The target is 30S ribosomal protein S6 from a Chloroflexota bacterium: MAQKIYKLCLIRGYTEAYYQLTEAEKKQLWERVGSAIDKAGAKMATPYYNCRWSNDQYLIFFTMEYPNIEAAMIDTAGVEEAQLFRYLVTETILGVEAATMPA

The starting binder is an antibody Fv, numbered sequentially along each chain: VH: EVQLVESGGGLVQPGGSLRLSCAASGFTISDFSIHWVRQAPGKGLEWVARIYPDDGDTRYADSVKGRFTISADTSKNTAYLQMNSLRAEDTAVYYCSRPYYGGFPALDVWGQGTLVTVSS VL: DIQMTQSPSSLSASVGDRVTITCRASQDVKWNLAWYQQKPGKAPKLLIYSATNLQSGVPSRFSGSRSGTDFTLTISSLQPEDFATYYCQQYYDYPLTFGQGTKVEIK

Predicted starting complex, target first:
């Protein structure tokens, strides 16, 4: 069986290009991004967590689950085609479920 | 204004065929999955099928697999459900829908529904 | 397939009541759960996605929660417009599946 992949997504904030969008354009961006994520077979592993209240570095974080690495790559390609990275500053960490933890 | 409109429902005999249409306006269907969900009279919701119009990838519920075909014509911004070998248990209001942009098929936009009645 | 079991199948309540509807998945769906409201003769309306996130335009009296495979929709103070049937739906894996519905009626 292929190994499930988990992606921790940390959203630092929006670019100046994002702040220049109308509300309708923001909605269209998020529709394209959401469609790309869904097509890749990605699933929510956590809800979205609002973290802005506790720091000035990060806006939200959440975790996605992928059935395999190929799905994670398709997701990245899809959101890049949707131009997500023009509008959002993100950090991501990929991992797999740990069977045991070292002491 | 984002909108989906179903059409093509009606009365049909068992074993017959019917084609439903789902016309989209205010958005481009190739950017979303398109789903059919049905509801038998007085009953709950049952997911039927889904297509990604951009590459034609499809999925079906077991209850309709081999009998129903979901398709899309991106030039007309319209999805279709071809229903063959209809049975009495296919009697339902058929809705088309598309998902919420921030989640997977949490279905946000719905049409008004079109009634399909299968009876002798 | 993932079965979604809703309870209760119906309930009677008065305006102002706190209403709780539960939904249990037959296997883990993580946070991939939606809640819908449906009024007679109308299409369903998305209330909650990702188990806990309120859809835009939905009143804050609606909330969702998750404990393992058990999910809860809560209406903190029932309003006249909330008398409807409510459905949960998992979208973790295909086929997508709905709970059988909970009808909320005037007491």
């Amino acid at each position: 069986m292929a190994q499930k992949i988990y992606k921790l997504c940390l959203i630092r904030g929006y670019t100046e290009a994002y702040y220049q969008l109308t509300e309708a354009e923001k909605k269209q961006l998020w529709e394209r991004v959401g469609s790309a994520i869904d097509k890749a077979g990605a699933k929510m592993a956590t809800p979205y967590y609002n973290c802005r209240w506790s720091n000035d570095q990060y806006l939200i974080f959440f975790t996605m689950e992928y059935p395999n690495i190929e799905a994670a790559m398709i997701d990245t390609a899809g959101v890049e085609e949707a131009q997500l990275f023009r509008y959002l500053v993100t950090e991501t960490i990929l991992g797999v479920e740990a069977a045991t933890m070292p002491a | 204004e984002v909108q989906l409109v179903e059409s093509g429902g009606g009365l049909v005999q068992p074993g017959g065929s019917l084609r439903l249409s789902c016309a989209a306006s205010g958005f481009t269907i190739s950017d979303f999955s398109i789903h059919w969900v049905r509801q038998a009279p007085g009953k709950g919701l049952e997911w039927v099928a889904r297509i990604y119009p951009d590459d034609g990838d499809t999925r079906y519920a077991d209850s309709v697999k081999g009998r129903f075909t979901i398709s899309a014509d991106t030039s007309k911004n319209t999805a279709y459900l071809q229903m063959n070998s209809l049975r009495a248990e296919d009697t339902a209001v058929y809705y088309c829908s598309r998902p919420y942009y921030g989640g997977f098929p949490a279905l946000d936009v719905w049409g008004q529904g079109t009634l399909v009645t299968v009876s002798s | 397939d993932i079965q979604m079991t809703q309870s209760p199948s119906s309930l009677s309540a008065s305006v102002g009541d706190r209403v709780t509807i539960t939904c249990r998945a037959s296997q883990d769906v993580k946070w991939n759960l939606a809640w819908y409201q449906q009024k007679p003769g109308k299409a369903p309306k998305l209330l909650i996605y990702s188990a806990t996130n309120l859809q835009s335009g939905v009143p804050s009296r609606f909330s969702g929660s998750r404990s393992g495979t058990d999910f809860t929709l809560t209406i903190s103070s029932l309003q006249p417009e909330d008398f409807a049937t409510y459905y949960c739906q998992q979208y973790y894996d295909y086929p997508l599946t709905f709970g059988q519905g909970t009808k909320v009626e005037i007491k």

The site spans a target helix carrying Lys27, Trp30, Glu31, Gly34, Ser35, Ile37, Asp38 and Lys39, a loop from Lys43 to Tyr48, and nearby residues including Lys4, Ile60 and Glu65. At the start, the heavy chain lies mainly against the helix and the light chain against the loop. All structures and outcomes here are computed, and none has been confirmed by experiment. Each variant is compared with the parent, the best design up to that point.

Replacing heavy-chain Asp54 to Val and Arg98 to His leaves computed binding about level, and the parent is kept. Val54, in CDR-H2, gives up a salt bridge to target Lys39. In CDR-H3, His98 trades a salt bridge with target Glu31 for a hydrogen bond and avoids the arginine's closeness to like-charged Lys27, so losses and gains may cancel.

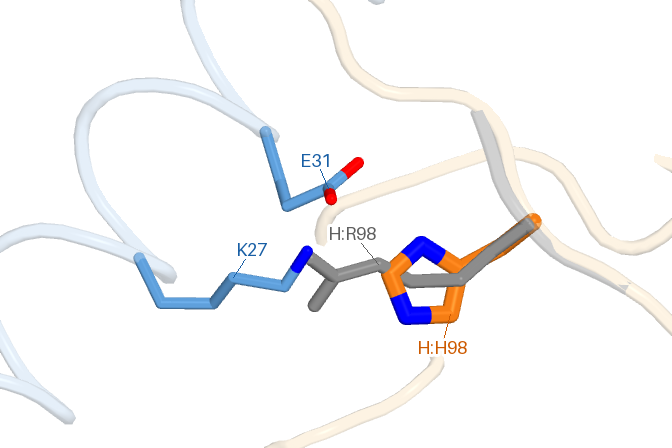
Heavy-chain Arg98 to His near target Lys27 and Glu31, with the old binder laid onto the new pose, the old side chain gray, the new one orange and target residues blue. Only one of the repeated predictions is pictured each time, with dashes for its possible hydrogen bonds; the text goes by what most predictions agree on, which may be fewer bonds.

With heavy-chain Ser33 to Pro, heavy-chain Gly102 to Arg and light-chain Asp93 to Ile, computed binding goes down sharply. No reliable pose emerges. Ser33 and Asp93 only graze the target, whereas the Gly102 backbone hydrogen-bonds to target Tyr48. Arginine may crowd that spot, or proline may distort CDR-H1.

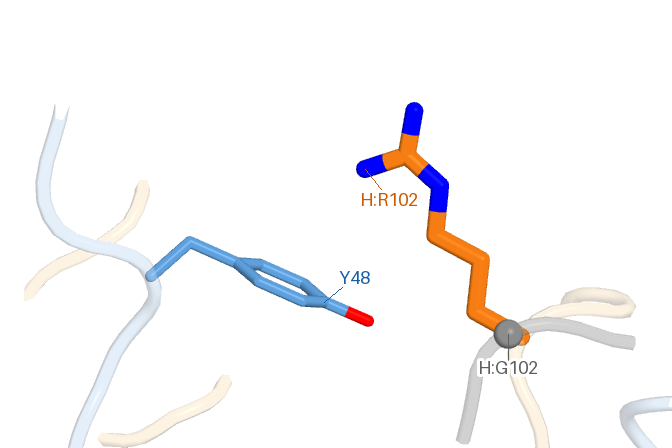
Heavy-chain Gly102 to Arg, with target Tyr48.

Heavy-chain Tyr101 to Phe with light-chain Tyr92 to Asp sends computed binding down and leaves the pose uncertain. In the parent, Tyr101 rests on target Trp30 and Glu31, while Tyr92, in CDR-L3, hydrogen-bonds to target Lys4 and Glu65. Aspartate there would remove a ring and bring negative charge toward Glu65, a plausible cost.

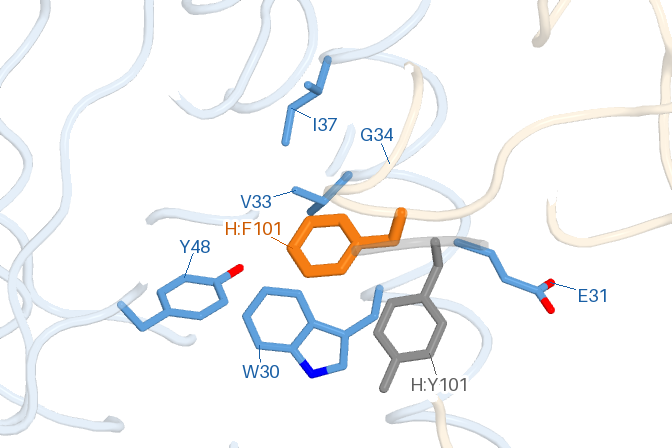
Heavy-chain Tyr101 to Phe, with target Trp30, Glu31, Val33, Gly34, Ile37 and Tyr48.

On replacing heavy-chain Ser33 to Tyr, computed binding goes up. The serine hardly reaches target Asp38, but the ring lies against both Asp38 and Lys39, probably filling unused space beside the helix. The Lys39 salt bridge also passes from heavy-chain Asp54 to Asp57. This variant becomes the parent.

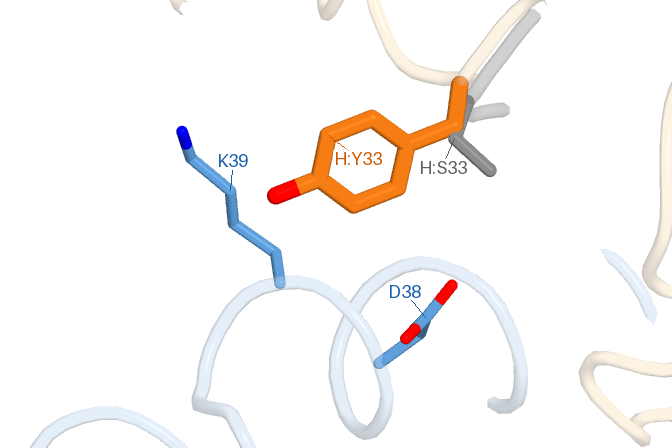
Heavy-chain Ser33 to Tyr, with target Asp38 and Lys39.

Combining heavy-chain Pro105 to Leu, heavy-chain Leu107 to Tyr and light-chain Trp31 to Tyr makes computed binding go up. Position 105 moves from target Asp38 to Trp30, a good hydrophobic partner for leucine, and Tyr107 reaches target Lys27 where Leu107 had no lasting contact. Light-chain Tyr31 keeps Thr46 and Pro47, adding Ala45 and a backbone hydrogen bond to Met44. Heavy-chain Phe104 also gains target Trp30 and Ile60. The separate contributions are unknown, and all three replacements carry forward.

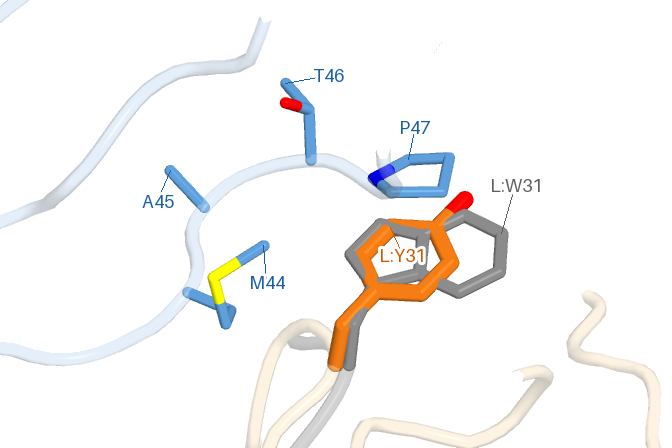
Light-chain Trp31 to Tyr, with target Met44, Ala45, Thr46 and Pro47.

Heavy-chain Ala106 to Lys and light-chain Ser50 to Gly together take computed binding up, and both join the parent. The contacts do not explain this: position 106 has no stable target contact before or after, and position 50 only brushes target Met44 either way.

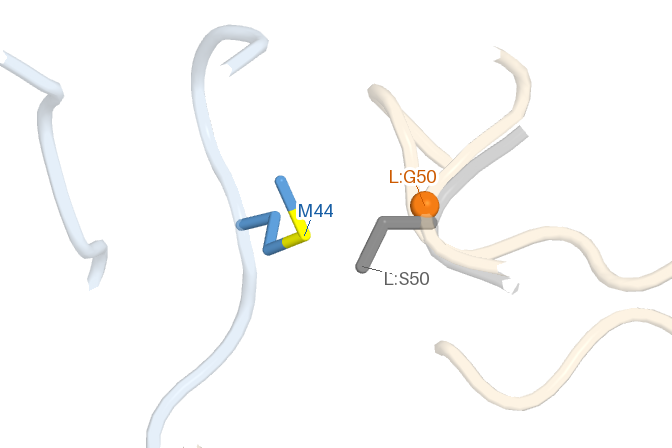
Light-chain Ser50 to Gly, with target Met44.

For heavy-chain Tyr33 to Glu, Tyr101 to Lys and Gly102 to His, computed binding goes down, so the parent stands. Glu33 replaces ring packing with a negative charge near target Asp38, which is probably unfavorable. Tyr101, which in this parent sits on Asp38, loses a backbone-mediated hydrogen bond to it on becoming lysine. His102 adds contacts with target Ile37, Asp38, Met44 and Met64, apparently without making up the difference.

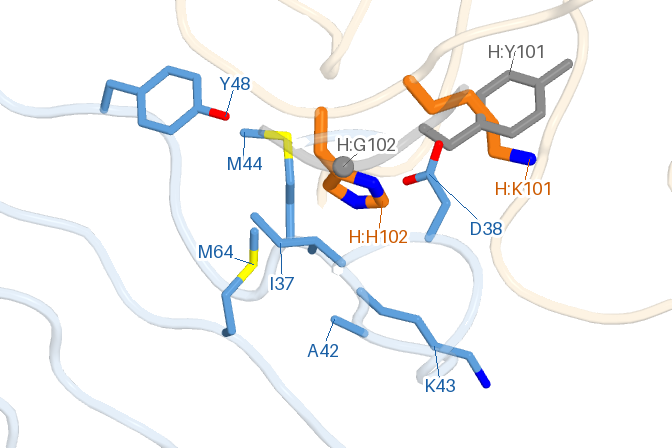
Heavy-chain Gly102 to His and Tyr101 to Lys, with target Ile37, Asp38, Ala42, Lys43, Met44, Tyr48 and Met64.

A variant with heavy-chain Pro99 to Gln, heavy-chain Tyr107 to Phe and light-chain Tyr31 to Leu takes computed binding far down. It has no dependable pose to inspect. Pro99 scarcely meets the target but may hold CDR-H3 in shape. The other replacements remove a hydroxyl from the ring beside target Lys27 and Glu31, and the whole ring from the target loop.

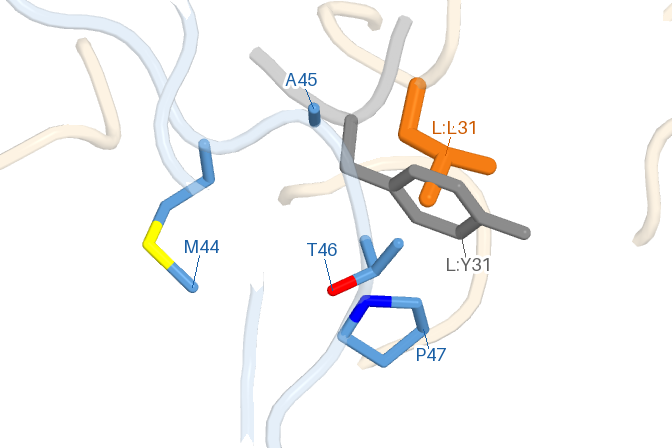
Light-chain Tyr31 to Leu, with target Met44, Ala45, Thr46 and Pro47.

Light-chain Asn32 to Gly, on its own, brings computed binding down steeply, and the pose becomes unreliable. This CDR-L1 asparagine fits against target Lys43 and Met44 and hydrogen-bonds to the Met44 backbone. Glycine has no side chain for either job and is more flexible, which suggests that the amide anchors the light chain.

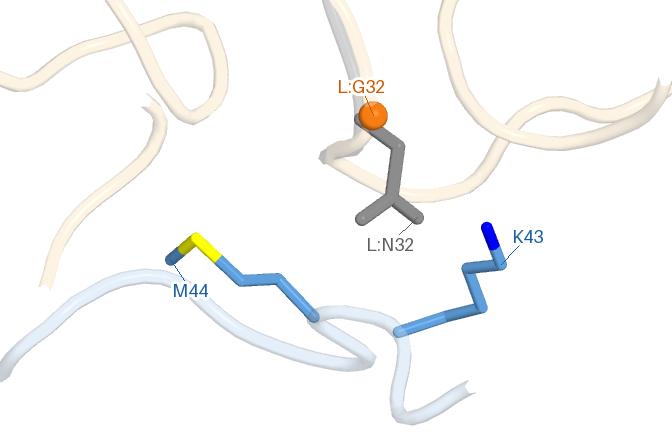
Light-chain Asn32 to Gly near target Lys43 and Met44, with the variant laid onto the parent's pose.

When heavy-chain Gly103 to Ala accompanies light-chain Asn32 to Gly, computed binding again goes far down, with no trustworthy pose. A methyl group might disturb the hydrogen bond from the Gly103 backbone to target Tyr48. However, losing Asn32 already causes a large drop, so the alanine cannot be judged.

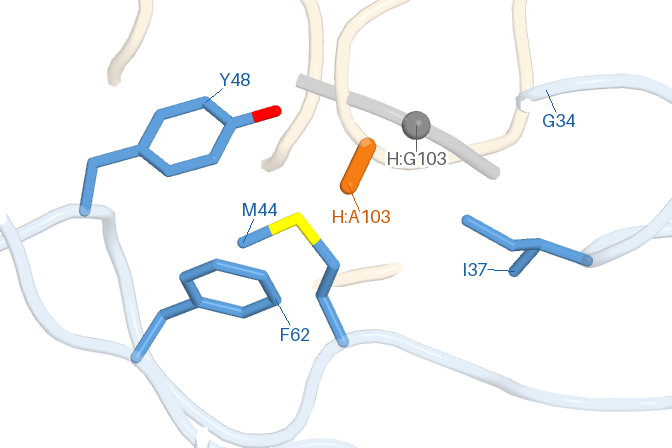
Heavy-chain Gly103 to Ala, with target Gly34, Ile37, Met44, Tyr48 and Phe62.

Light-chain Thr52 to Phe plus light-chain Tyr92 to Phe drives computed binding down by a wide margin. Phe52 gains packing against target Pro47, and Phe92 keeps its contacts with Lys43, but the hydrogen bonds to Lys4 and Glu65 disappear. Light-chain Tyr31 also loses its backbone bond to Met44. The missing hydroxyl is a likely cause, although it is not tested alone.

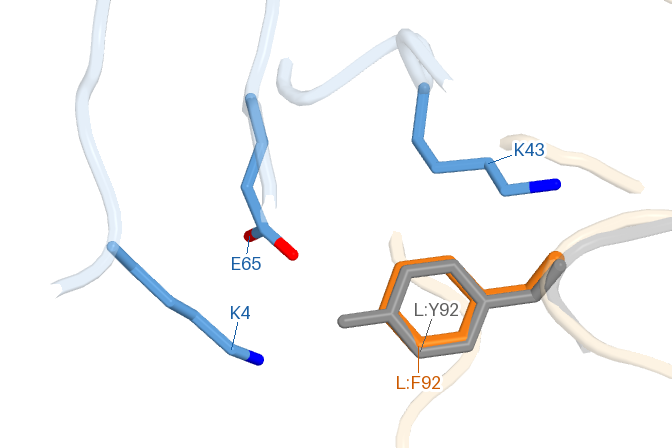
Light-chain Tyr92 to Phe, with target Lys4, Lys43 and Glu65.

After heavy-chain Arg98 to Gly and Tyr107 to Phe, computed binding goes down heavily. Neither new residue holds a target contact, so the salt bridge to Glu31 and the packing on Lys27 and Glu31 are gone. The earlier His98 variant kept a hydrogen bond to Glu31 and held level, so a polar partner may matter more here than arginine itself.

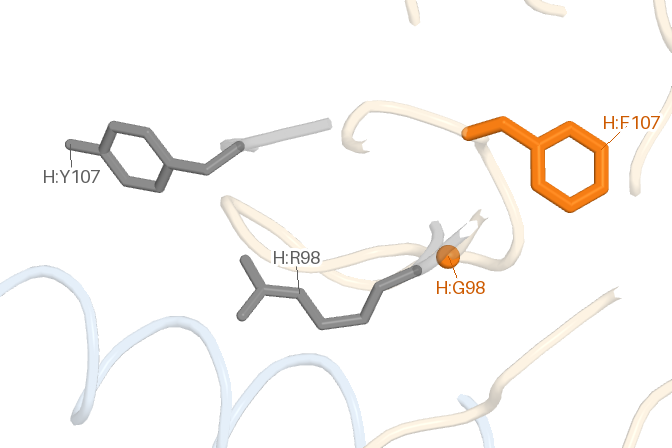
Heavy-chain Tyr107 to Phe and Arg98 to Gly, with the old binder laid onto the new pose and no target residue near enough to draw.

Heavy-chain Tyr33 to Arg, heavy-chain Leu105 to Asn and light-chain Asn53 to Phe together move computed binding down. Arg33 forms a salt bridge with target Asp38 but no longer covers Lys39. Polar Asn105 leaves target Trp30, while Phe53 touches target Tyr48 as the asparagine did. The lost packing seems to outweigh the new charge pair.

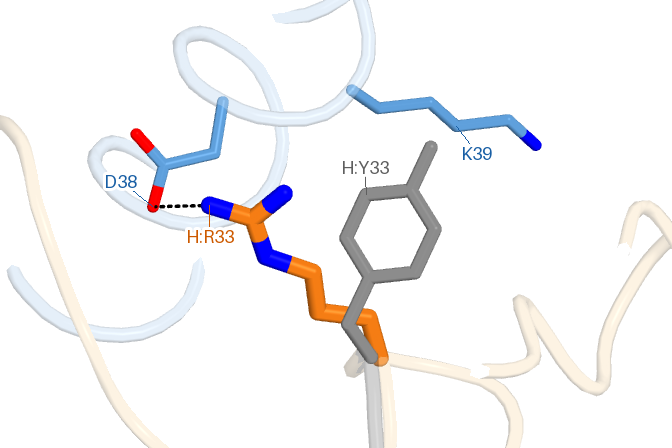
Heavy-chain Tyr33 to Arg, with target Asp38 and Lys39.

The single replacement heavy-chain Asp55 to Ile sends computed binding down sharply. Asp55 pairs with target Lys39, whereas uncharged isoleucine makes no persistent contact. The neighboring Asp57 salt bridge also goes, as does packing of heavy-chain Arg98 and Tyr100 on target Glu31. This acidic part of CDR-H2 may therefore help seat the heavy chain along the helix.

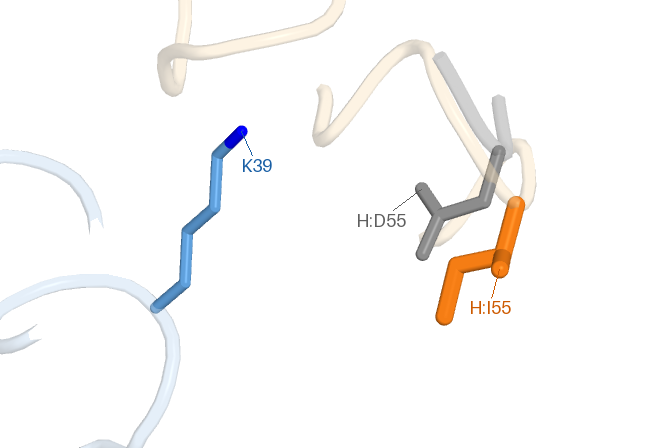
Heavy-chain Asp55 to Ile, with target Lys39.

With heavy-chain Pro99 to Glu and Tyr101 to Ser, computed binding goes a long way down. Glu99 puts a carboxylate near target Asp38, and little Ser101 retains neither the tyrosine's packing nor its backbone's hydrogen bond to that residue. Repulsion and lost surface probably combine.

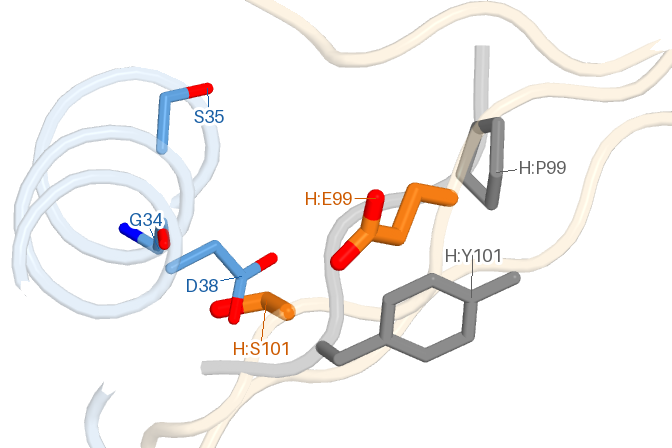
Heavy-chain Tyr101 to Ser and Pro99 to Glu, with target Gly34, Ser35 and Asp38.

Heavy-chain Tyr101 to Arg, heavy-chain Leu105 to Thr and light-chain Tyr31 to Ile push computed binding down strongly. Arg101 gains a salt bridge to target Asp38, but Thr105 only skims Trp30, and Ile31 lacks the backbone bond to Met44. The pose shifts, with contacts lost at target Lys39 and Glu31, so the new salt bridge appears to be poor compensation.

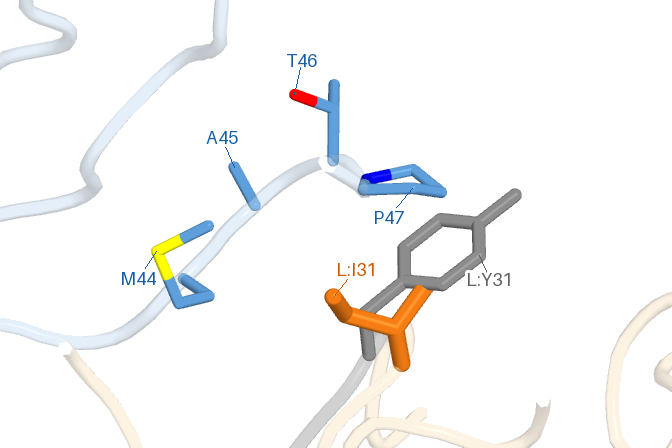
Light-chain Tyr31 to Ile, with target Met44, Ala45, Thr46 and Pro47.

Pairing heavy-chain Phe104 to Trp with light-chain Tyr31 to Lys takes computed binding far down, and no convincing pose is found. Phe104 nestles among target Trp30, Tyr48 and Ile60, where tryptophan may be too bulky. Lysine at position 31 would offer a charged chain to an uncharged stretch of the target loop. Either could be responsible.

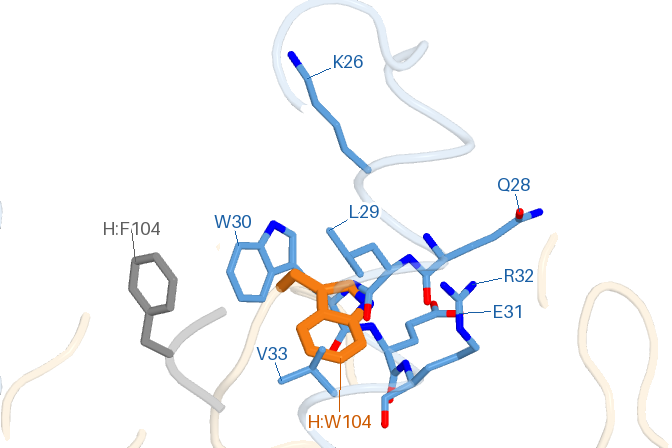
Heavy-chain Phe104 to Trp near target Lys26 and Gln28 through Val33, with the variant laid onto the parent's pose.

The best design overall carries heavy-chain Tyr33, Leu105, Lys106 and Tyr107 with light-chain Tyr31 and Gly50. Its computed binding is far above that of the start, and its interface is predicted with confidence: VH: EVQLVESGGGLVQPGGSLRLSCAASGFTISDFYIHWVRQAPGKGLEWVARIYPDDGDTRYADSVKGRFTISADTSKNTAYLQMNSLRAEDTAVYYCSRPYYGGFLKYDVWGQGTLVTVSS VL: DIQMTQSPSSLSASVGDRVTITCRASQDVKYNLAWYQQKPGKAPKLLIYGATNLQSGVPSRFSGSRSGTDFTLTISSLQPEDFATYYCQQYYDYPLTFGQGTKVEIK

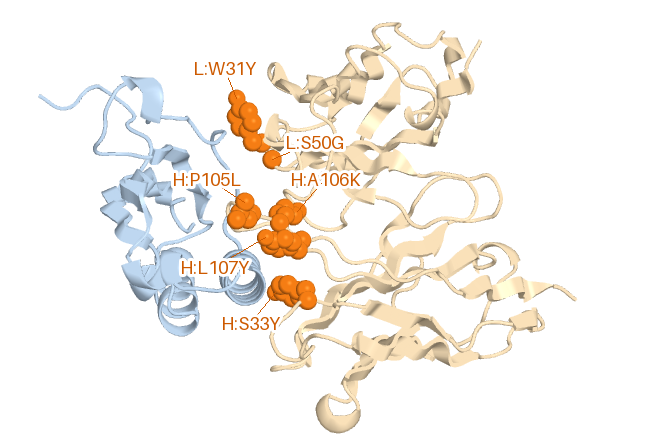
The whole final complex, with the target pale blue, the binder pale orange and side chains that differ from the start as orange spheres.

Along the target helix, the predictions favor tyrosines at heavy-chain 33 and 101 around Asp38 and Lys39, with acidic residues at 55 and 57 pairing with Lys39. They favor a polar partner for Glu31 at heavy-chain 98, Tyr107 beside Lys27, and hydrophobic Phe104 and Leu105 against Trp30. On the target loop, they favor an aromatic residue at light-chain 31 and the Asn32 amide on the Met44 backbone, with the hydroxyl of light-chain Tyr92 reaching Lys4 and Glu65.

The predictions argue against placing acids near target Asp38, trading rings for salt bridges to it, or stripping out the polar anchors. The clearest evidence concerns heavy-chain Tyr33 and Asp55 and light-chain Asn32, each tested alone. The other preferences are inferred from contacts and combined replacements.